Side-chain swaps in a nanobody against ribosomal protein L7ae

The target is 50S ribosomal protein L7ae from Synergistales: MPLNELASNRRVVGVRQVSRKMRSGQLQKLFLARDAEEERVKELLEEAERQNLELEWCETMEMLGRACAISRKAAAAGLLREKWKNIE

The starting nanobody, numbered sequentially along its chain, is: QVQLVESGGGLVQAGGSLRLSCAASGSNIIFFDMGWYRQAPGKQREVVATSGVLGRTKYADSVKGRFTISRDNDKNTVDLQMNNLKPEDTADYYCRAERVLRGSPDYDYWGQGTQVTVSS

Folding the sequences together gives this model.
Amino acid sequence: MPLNELASNRRVVGVRQVSRKMRSGQLQKLFLARDAEEERVKELLEEAERQNLELEWCETMEMLGRACAISRKAAAAGLLREKWKNIE
Amino acid sequence: QVQLVESGGGLVQAGGSLRLSCAASGSNIIFFDMGWYRQAPGKQREVVATSGVLGRTKYADSVKGRFTISRDNDKNTVDLQMNNLKPEDTADYYCRAERVLRGSPDYDYWGQGTQVTVSS
Repeated sequence: MPLNELASNRRVVGVRQVSRKMRSGQLQKLFLARDAEEERVKELLEEAERQNLELEWCETMEMLGRACAISRKAAAAGLLREKWKNIE
Repeated sequence: QVQLVESGGGLVQAGGSLRLSCAASGSNIIFFDMGWYRQAPGKQREVVATSGVLGRTKYADSVKGRFTISRDNDKNTVDLQMNNLKPEDTADYYCRAERVLRGSPDYDYWGQGTQVTVSS
């Protein structure tokens, strides 16, 4: 699975959570599902461009949710920078 | 419905330079992998350069070091700077936009092209 980085304690999932972490400068890398609606991910793409973030595509929201080990689809996920691990 | 309009083509002497511009309307190019393609008479259309979402670029071997693709998401344009032009660069040049998300029935858009002629 090319999305193995999402099996780490630095993972966040969901458009709202990803947006929050990105705007606070905590996100290192963005993952987006290609079957997500443009309206849902537009602001994430705009902000990722402003921050020059690395982007990795996942073909479907189902695959992205599975890579994040959740029981539902996910349109977006992200990796936190090392000092912002999601284990506390 | 995305529209792409190319400009900047013309006649130029070998060794010269041209800058092609592609103006997009109907959507923001941040949602598209953008590219320049060319087709010489009697030949198949070939990729010249591509600019993916978030700025990743690729070039055909025949143009590396001579051509530069650049994207401006604010102006909604993608340009091709062509330096050290050779007669074999003579072709119709086309702008292409490939939607990166699958939320629309139309994924693939082409401009009508602009002619570049390089004379020896």

Every structure and effect described here comes from computer prediction, with nothing measured.

L101E, in the nanobody's CDR3, is worth a look because it is predicted to impair binding severely. The original leucine rests against the target's R34, E38 and W57, while the glutamate variant has no reliable pose. The swap probably trades useful nonpolar contact for a negative charge beside the target's E38.

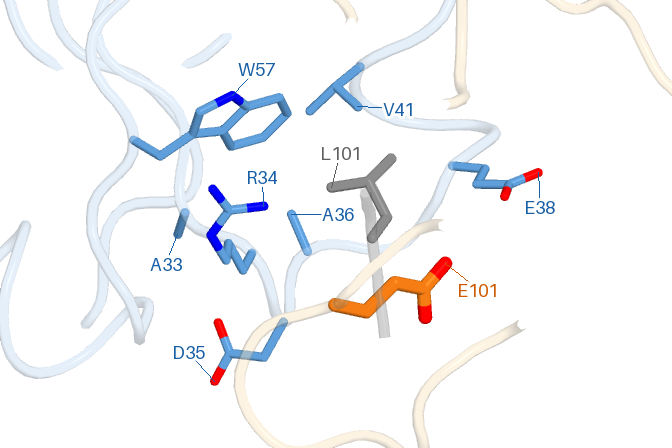
L101E overlaid on the earlier design's pose near target R34, E38 and W57, with the old side chain gray, the new one orange and target residues blue. Only one of the repeated predictions is pictured each time, with dashes for its possible hydrogen bonds; the text counts only contacts that most of the models share.

Here I30L in CDR1, paired with L101Q, lowers predicted binding sharply. In the baseline, the best design so far, I30 lies against the target helix at L45 and E46. The variant cannot be placed with confidence. Either the altered branching at 30 or the polar amide at 101 could be responsible.

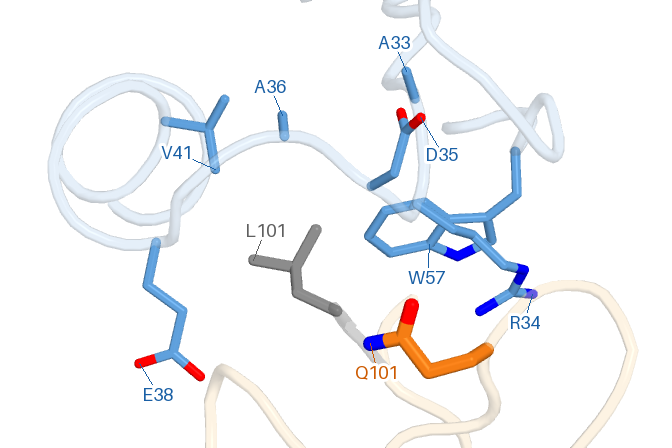
L101Q overlaid on the earlier design's pose, near target R34, E38 and W57.

Modeling suggests that L101Y greatly loosens binding relative to the baseline. No dependable pose remains. Tyrosine offers plenty of nonpolar surface, but its broad, rigid ring may not fit where leucine sits among the target's R34, E38 and W57.

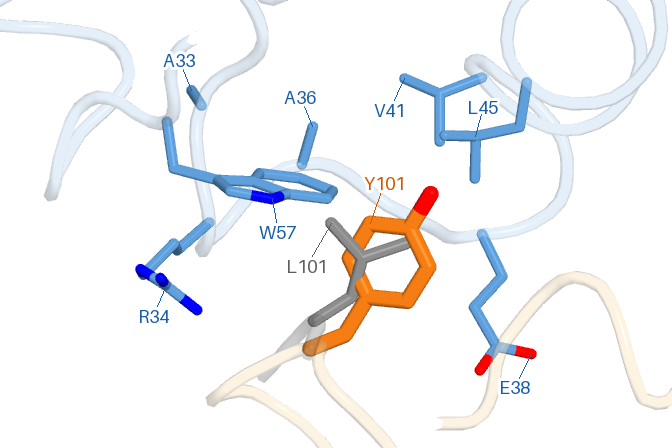
L101Y with target R34, E38, V41 and W57.

N28Y in CDR1 and G103S in CDR3 deserve a look, because together they improve predicted binding. Neither original residue has a consistent contact. Now Y28 leans on the target's K42, whose long aliphatic stem suits a ring, and S103 hydrogen-bonds to the backbone of target A36.

There are apparent costs. Nanobody N73 stops packing against target E49, and nanobody R102 loses a hydrogen bond to the backbone of target E59 while coming near the like-charged target R34. The credit cannot be divided between the swaps, and both enter the baseline.

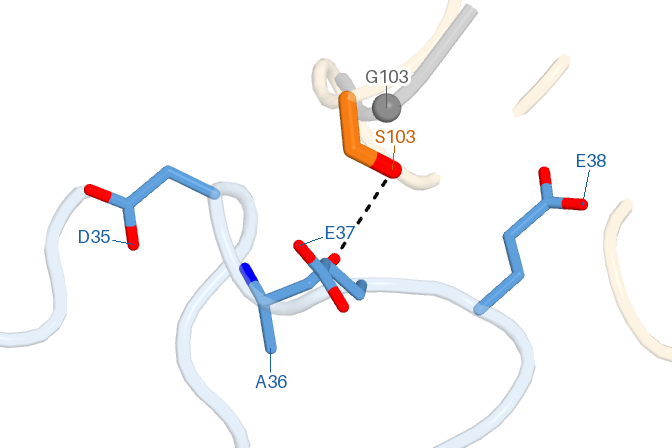
G103S beside target D35, A36, E37 and E38.

Here V100L, in CDR3, causes a steep drop in predicted binding. Valine touches the target's W57 and makes a backbone hydrogen bond to its R34, whereas this variant yields no trustworthy pose. Leucine could in principle do both jobs, so the contacts leave the loss unexplained.

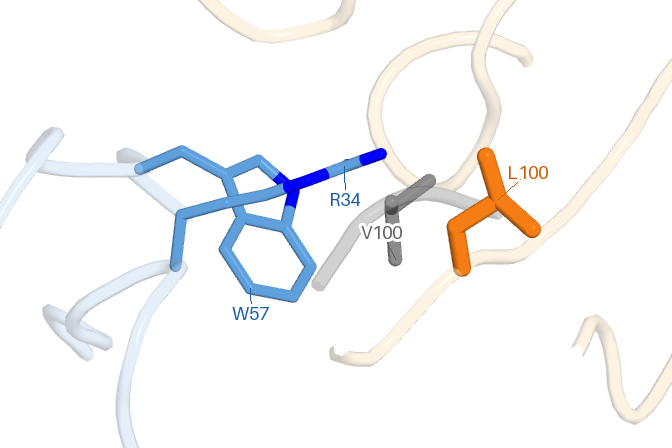
V100L with target R34 and W57.

The model indicates that F31M in CDR1, combined with R56V in CDR2, leaves binding far weaker than in the baseline. F31 spans the target's E38, K42 and L45, R56 has no persistent contact, and the variant's placement is uncertain. Losing a flat ring against the helix is a plausible cause, though the pairing prevents a firm assignment.

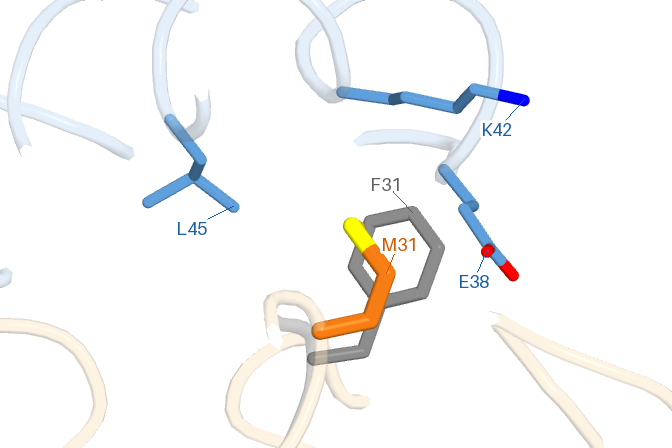
F31M with target E38, K42 and L45.

L54Q in CDR2 with L101I merits a look, as the pair is expected to impair binding badly. The nanobody's L54 normally nestles against the target's A48, E49 and L55, and the variant has no credible pose. Glutamine brings polarity to a largely nonpolar contact, while isoleucine moves the branch at 101 closer to the backbone. Either might disturb the fit.

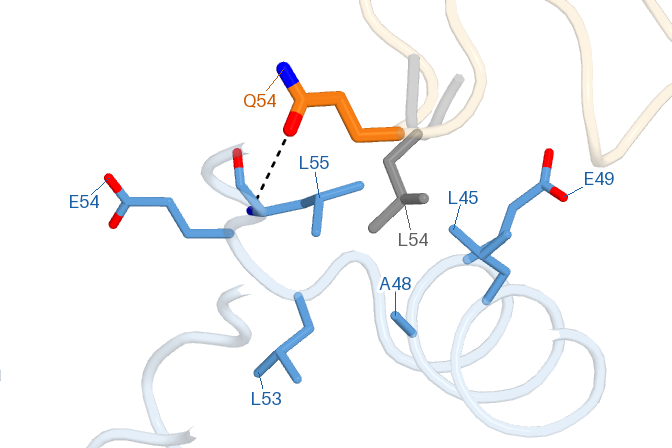
L54Q with target A48, E49 and L55.

Here V100S lowers predicted binding by a wide margin. The model cannot settle on a pose. Serine could still offer a backbone hydrogen bond to target R34, but it has little nonpolar surface for target W57, which may explain the loss.

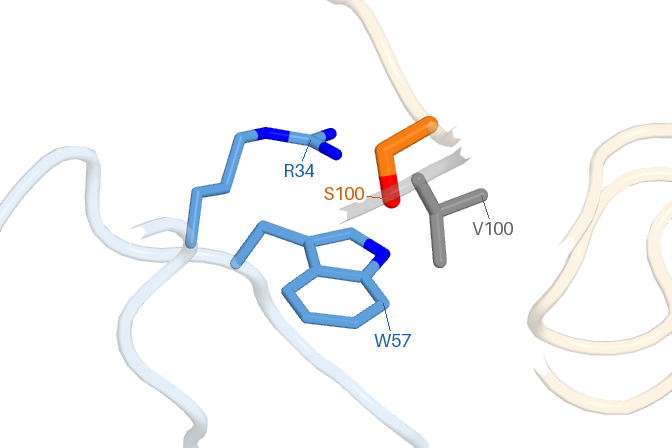
V100S overlaid on the earlier design's pose, near target R34 and W57.

The modeled complex suggests that I30M loosens binding considerably. In the current baseline, isoleucine touches the target's L45 and E49, while methionine touches L45 and E46. Nanobody L101 gains contact with target V41, but S103 loses its hydrogen bond to target A36. These modest shifts do not readily account for so large a drop, though a compact, branched side chain may seat better on the helix than a flexible one.

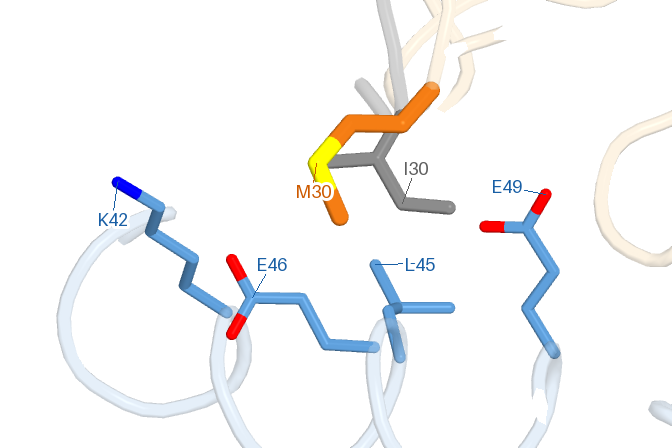
I30M with target L45, E46 and E49.

S103V is worth examining because it leaves predicted binding about where it was. Serine's hydrogen bond to the backbone of target A36 gives way to valine packing against target E38. One small contact seems to substitute for another, and the baseline keeps serine.

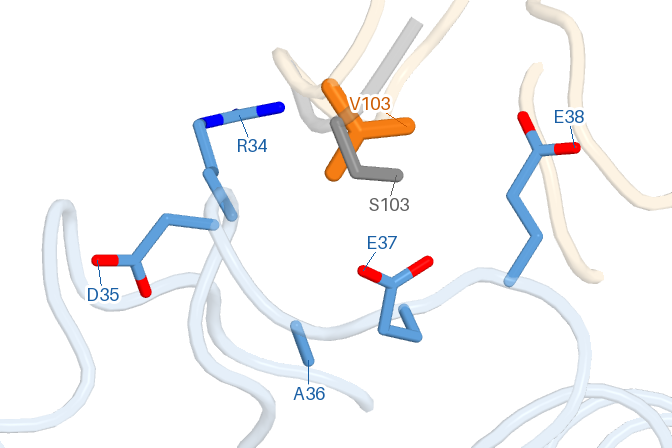
S103V with target A36 and E38.

Here V53E, in CDR2, raises predicted binding. Valine only grazes the target's L45 and L55. The longer glutamate lies along target L55 and hydrogen-bonds to target W57, although nanobody I30 loses its contact with target E49. Glutamate probably suits this spot because its stem can pack while its carboxylate accepts a bond from the tryptophan's ring NH. E53 joins the baseline.

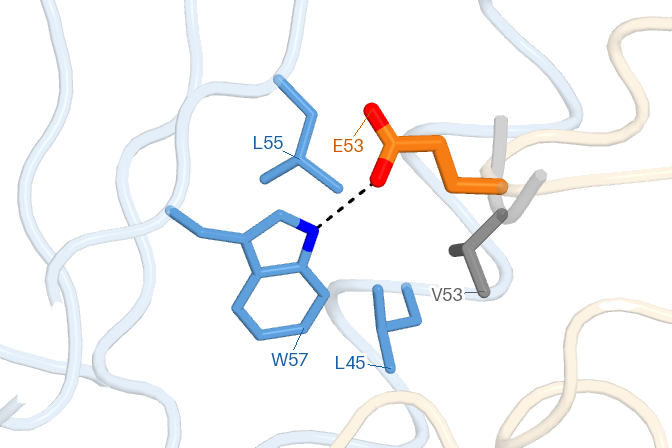
V53E with target L45, L55 and W57.

Modeling suggests that R56K makes essentially no difference to binding. Neither side chain holds a lasting contact with the target in this comparison, and the positive charge is preserved, so little change seems reasonable. Arginine stays.

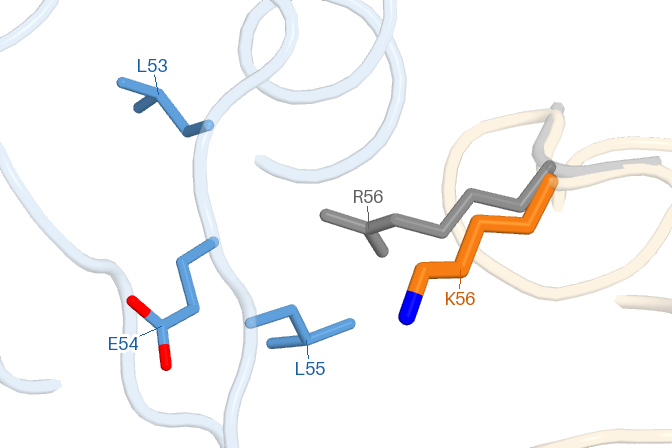
R56K near target L53, E54 and L55.

R102E, in CDR3, is worth a look because it is computed to impair binding heavily. R102 packs against target R34, and their backbones hydrogen-bond, despite the two positive charges being close. Reversing the charge might seem helpful, yet no reliable pose results. The target's E59, which forms a salt bridge with R102 in the starting design, is also nearby and may repel a glutamate.

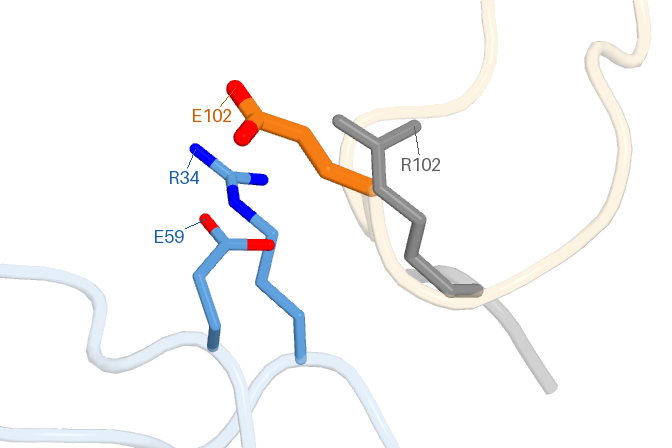
R102E overlaid on the earlier design's pose, near target R34 and E59.

Here F31N together with S103W cuts predicted binding drastically. In this baseline, F31 covers the target's E38, K42 and L45, while S103 only brushes its R34, A36 and E38. The variant's pose is unresolved. Asparagine gives up the aromatic surface and tryptophan could crowd the target loop, but their effects cannot be separated.

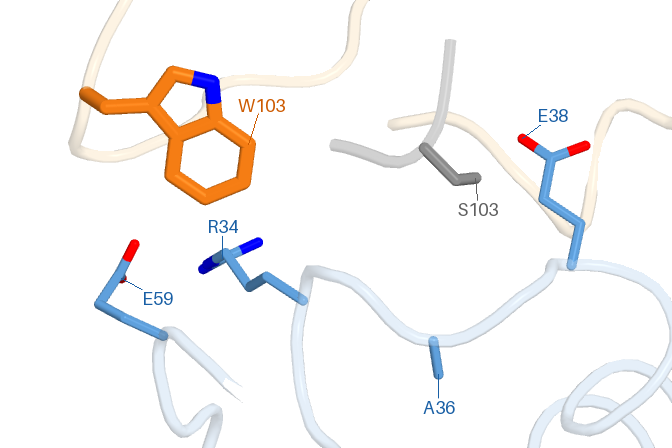
S103W overlaid on the earlier design's pose, near target R34, A36 and E38.

The modeled complex suggests that V100L, tried again on the current baseline, tightens binding. Like valine, leucine packs on target W57 and makes the backbone hydrogen bond to target R34. Its neighbor L101 now also reaches target A36. L100 is carried forward.

The only sequence difference from the earlier V100L variant is V53E. Since E53 also engages target W57, it may steady the complex enough to accommodate leucine, though variability in the predictions could contribute. A swap's result on one background need not hold on another.

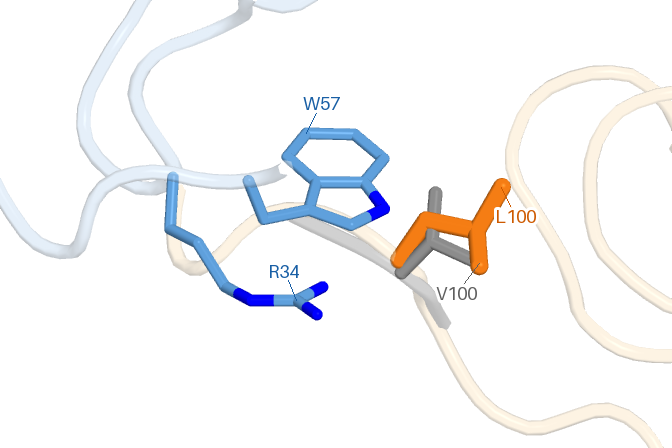
V100L beside target R34 and W57.

L54R deserves a look because it is predicted to impair binding. Leucine contacts the target's A48, E49 and L55. Arginine keeps L55 but leaves the two helix residues, instead touching target E54 and hydrogen-bonding to the backbone of target L53. Nanobody R56, which bonds to that backbone in this baseline, loses its hold. The likely net result is one hydrogen bond exchanged for another and less packing on the helix.

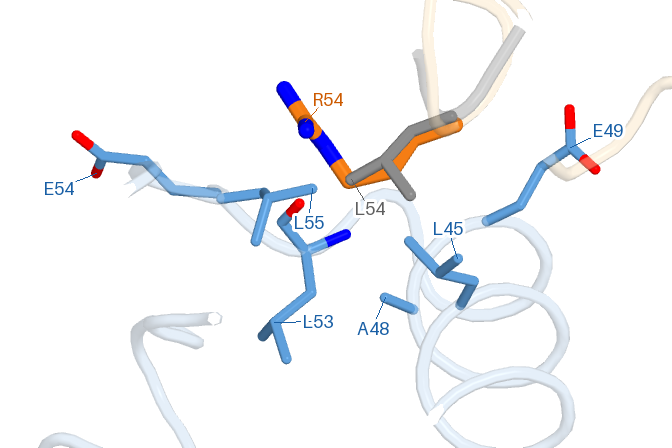
L54R with target A48, E49, L53, E54 and L55.

Here E53I combined with L101R lowers predicted binding dramatically. E53 packs on the target's L55 and W57 and hydrogen-bonds to the latter, while L101 fits among the target's R34, A36, E38, V41 and W57. The variant has no convincing pose. Isoleucine cannot make that hydrogen bond, and arginine puts a long, charged chain into a snug site beside target R34, so both swaps may contribute.

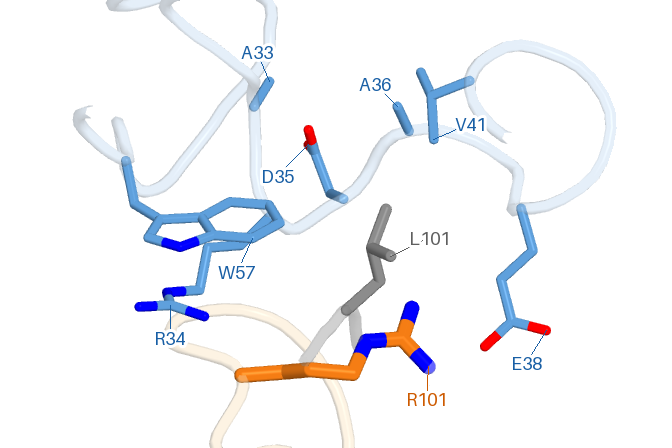
L101R overlaid on the earlier design's pose, near target R34, A36, E38, V41 and W57.

The best design overall carries N28Y, V53E, V100L and G103S. It has a confidently modeled interface and is predicted to bind far better than the starting nanobody.

Its sequence is: QVQLVESGGGLVQAGGSLRLSCAASGSYIIFFDMGWYRQAPGKQREVVATSGELGRTKYADSVKGRFTISRDNDKNTVDLQMNNLKPEDTADYYCRAERLLRSSPDYDYWGQGTQVTVSS

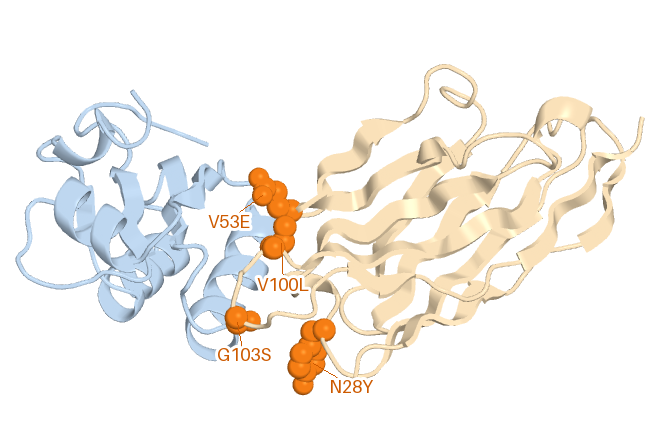
The final complex, with the target pale blue, the nanobody pale orange and the side chains that differ from the start as orange spheres.

The predictions favor a binder that covers the target's helix from E38 to E49 with well-fitted nonpolar side chains: I30 on target L45 and E46, F31 on target E38, K42 and L45, and L54 on target A48, E49 and L55. Y28 adds a ring against target K42, although its benefit is seen only together with S103.

Around the target's W57, the models favor leucine at nanobody position 101, a glutamate at 53 that can both pack and hydrogen-bond, and an aliphatic residue at 100, with leucine preferred only once E53 is present. The backbones of 100 and 102 hold target R34. Nanobody arginines meet the acidic surface, with salt bridges from R99 to target E38, R102 to target E59 and framework R71 to target E49, though only R102 is tested by a swap.

Serine or valine at 103 and arginine or lysine at 56 appear interchangeable where tried. The predictions argue against a charge or an aromatic ring at 101, serine at 100, glutamate at 102, methionine at 30 and arginine at 54. Replacing F31 also looks risky, on the evidence of paired swaps alone.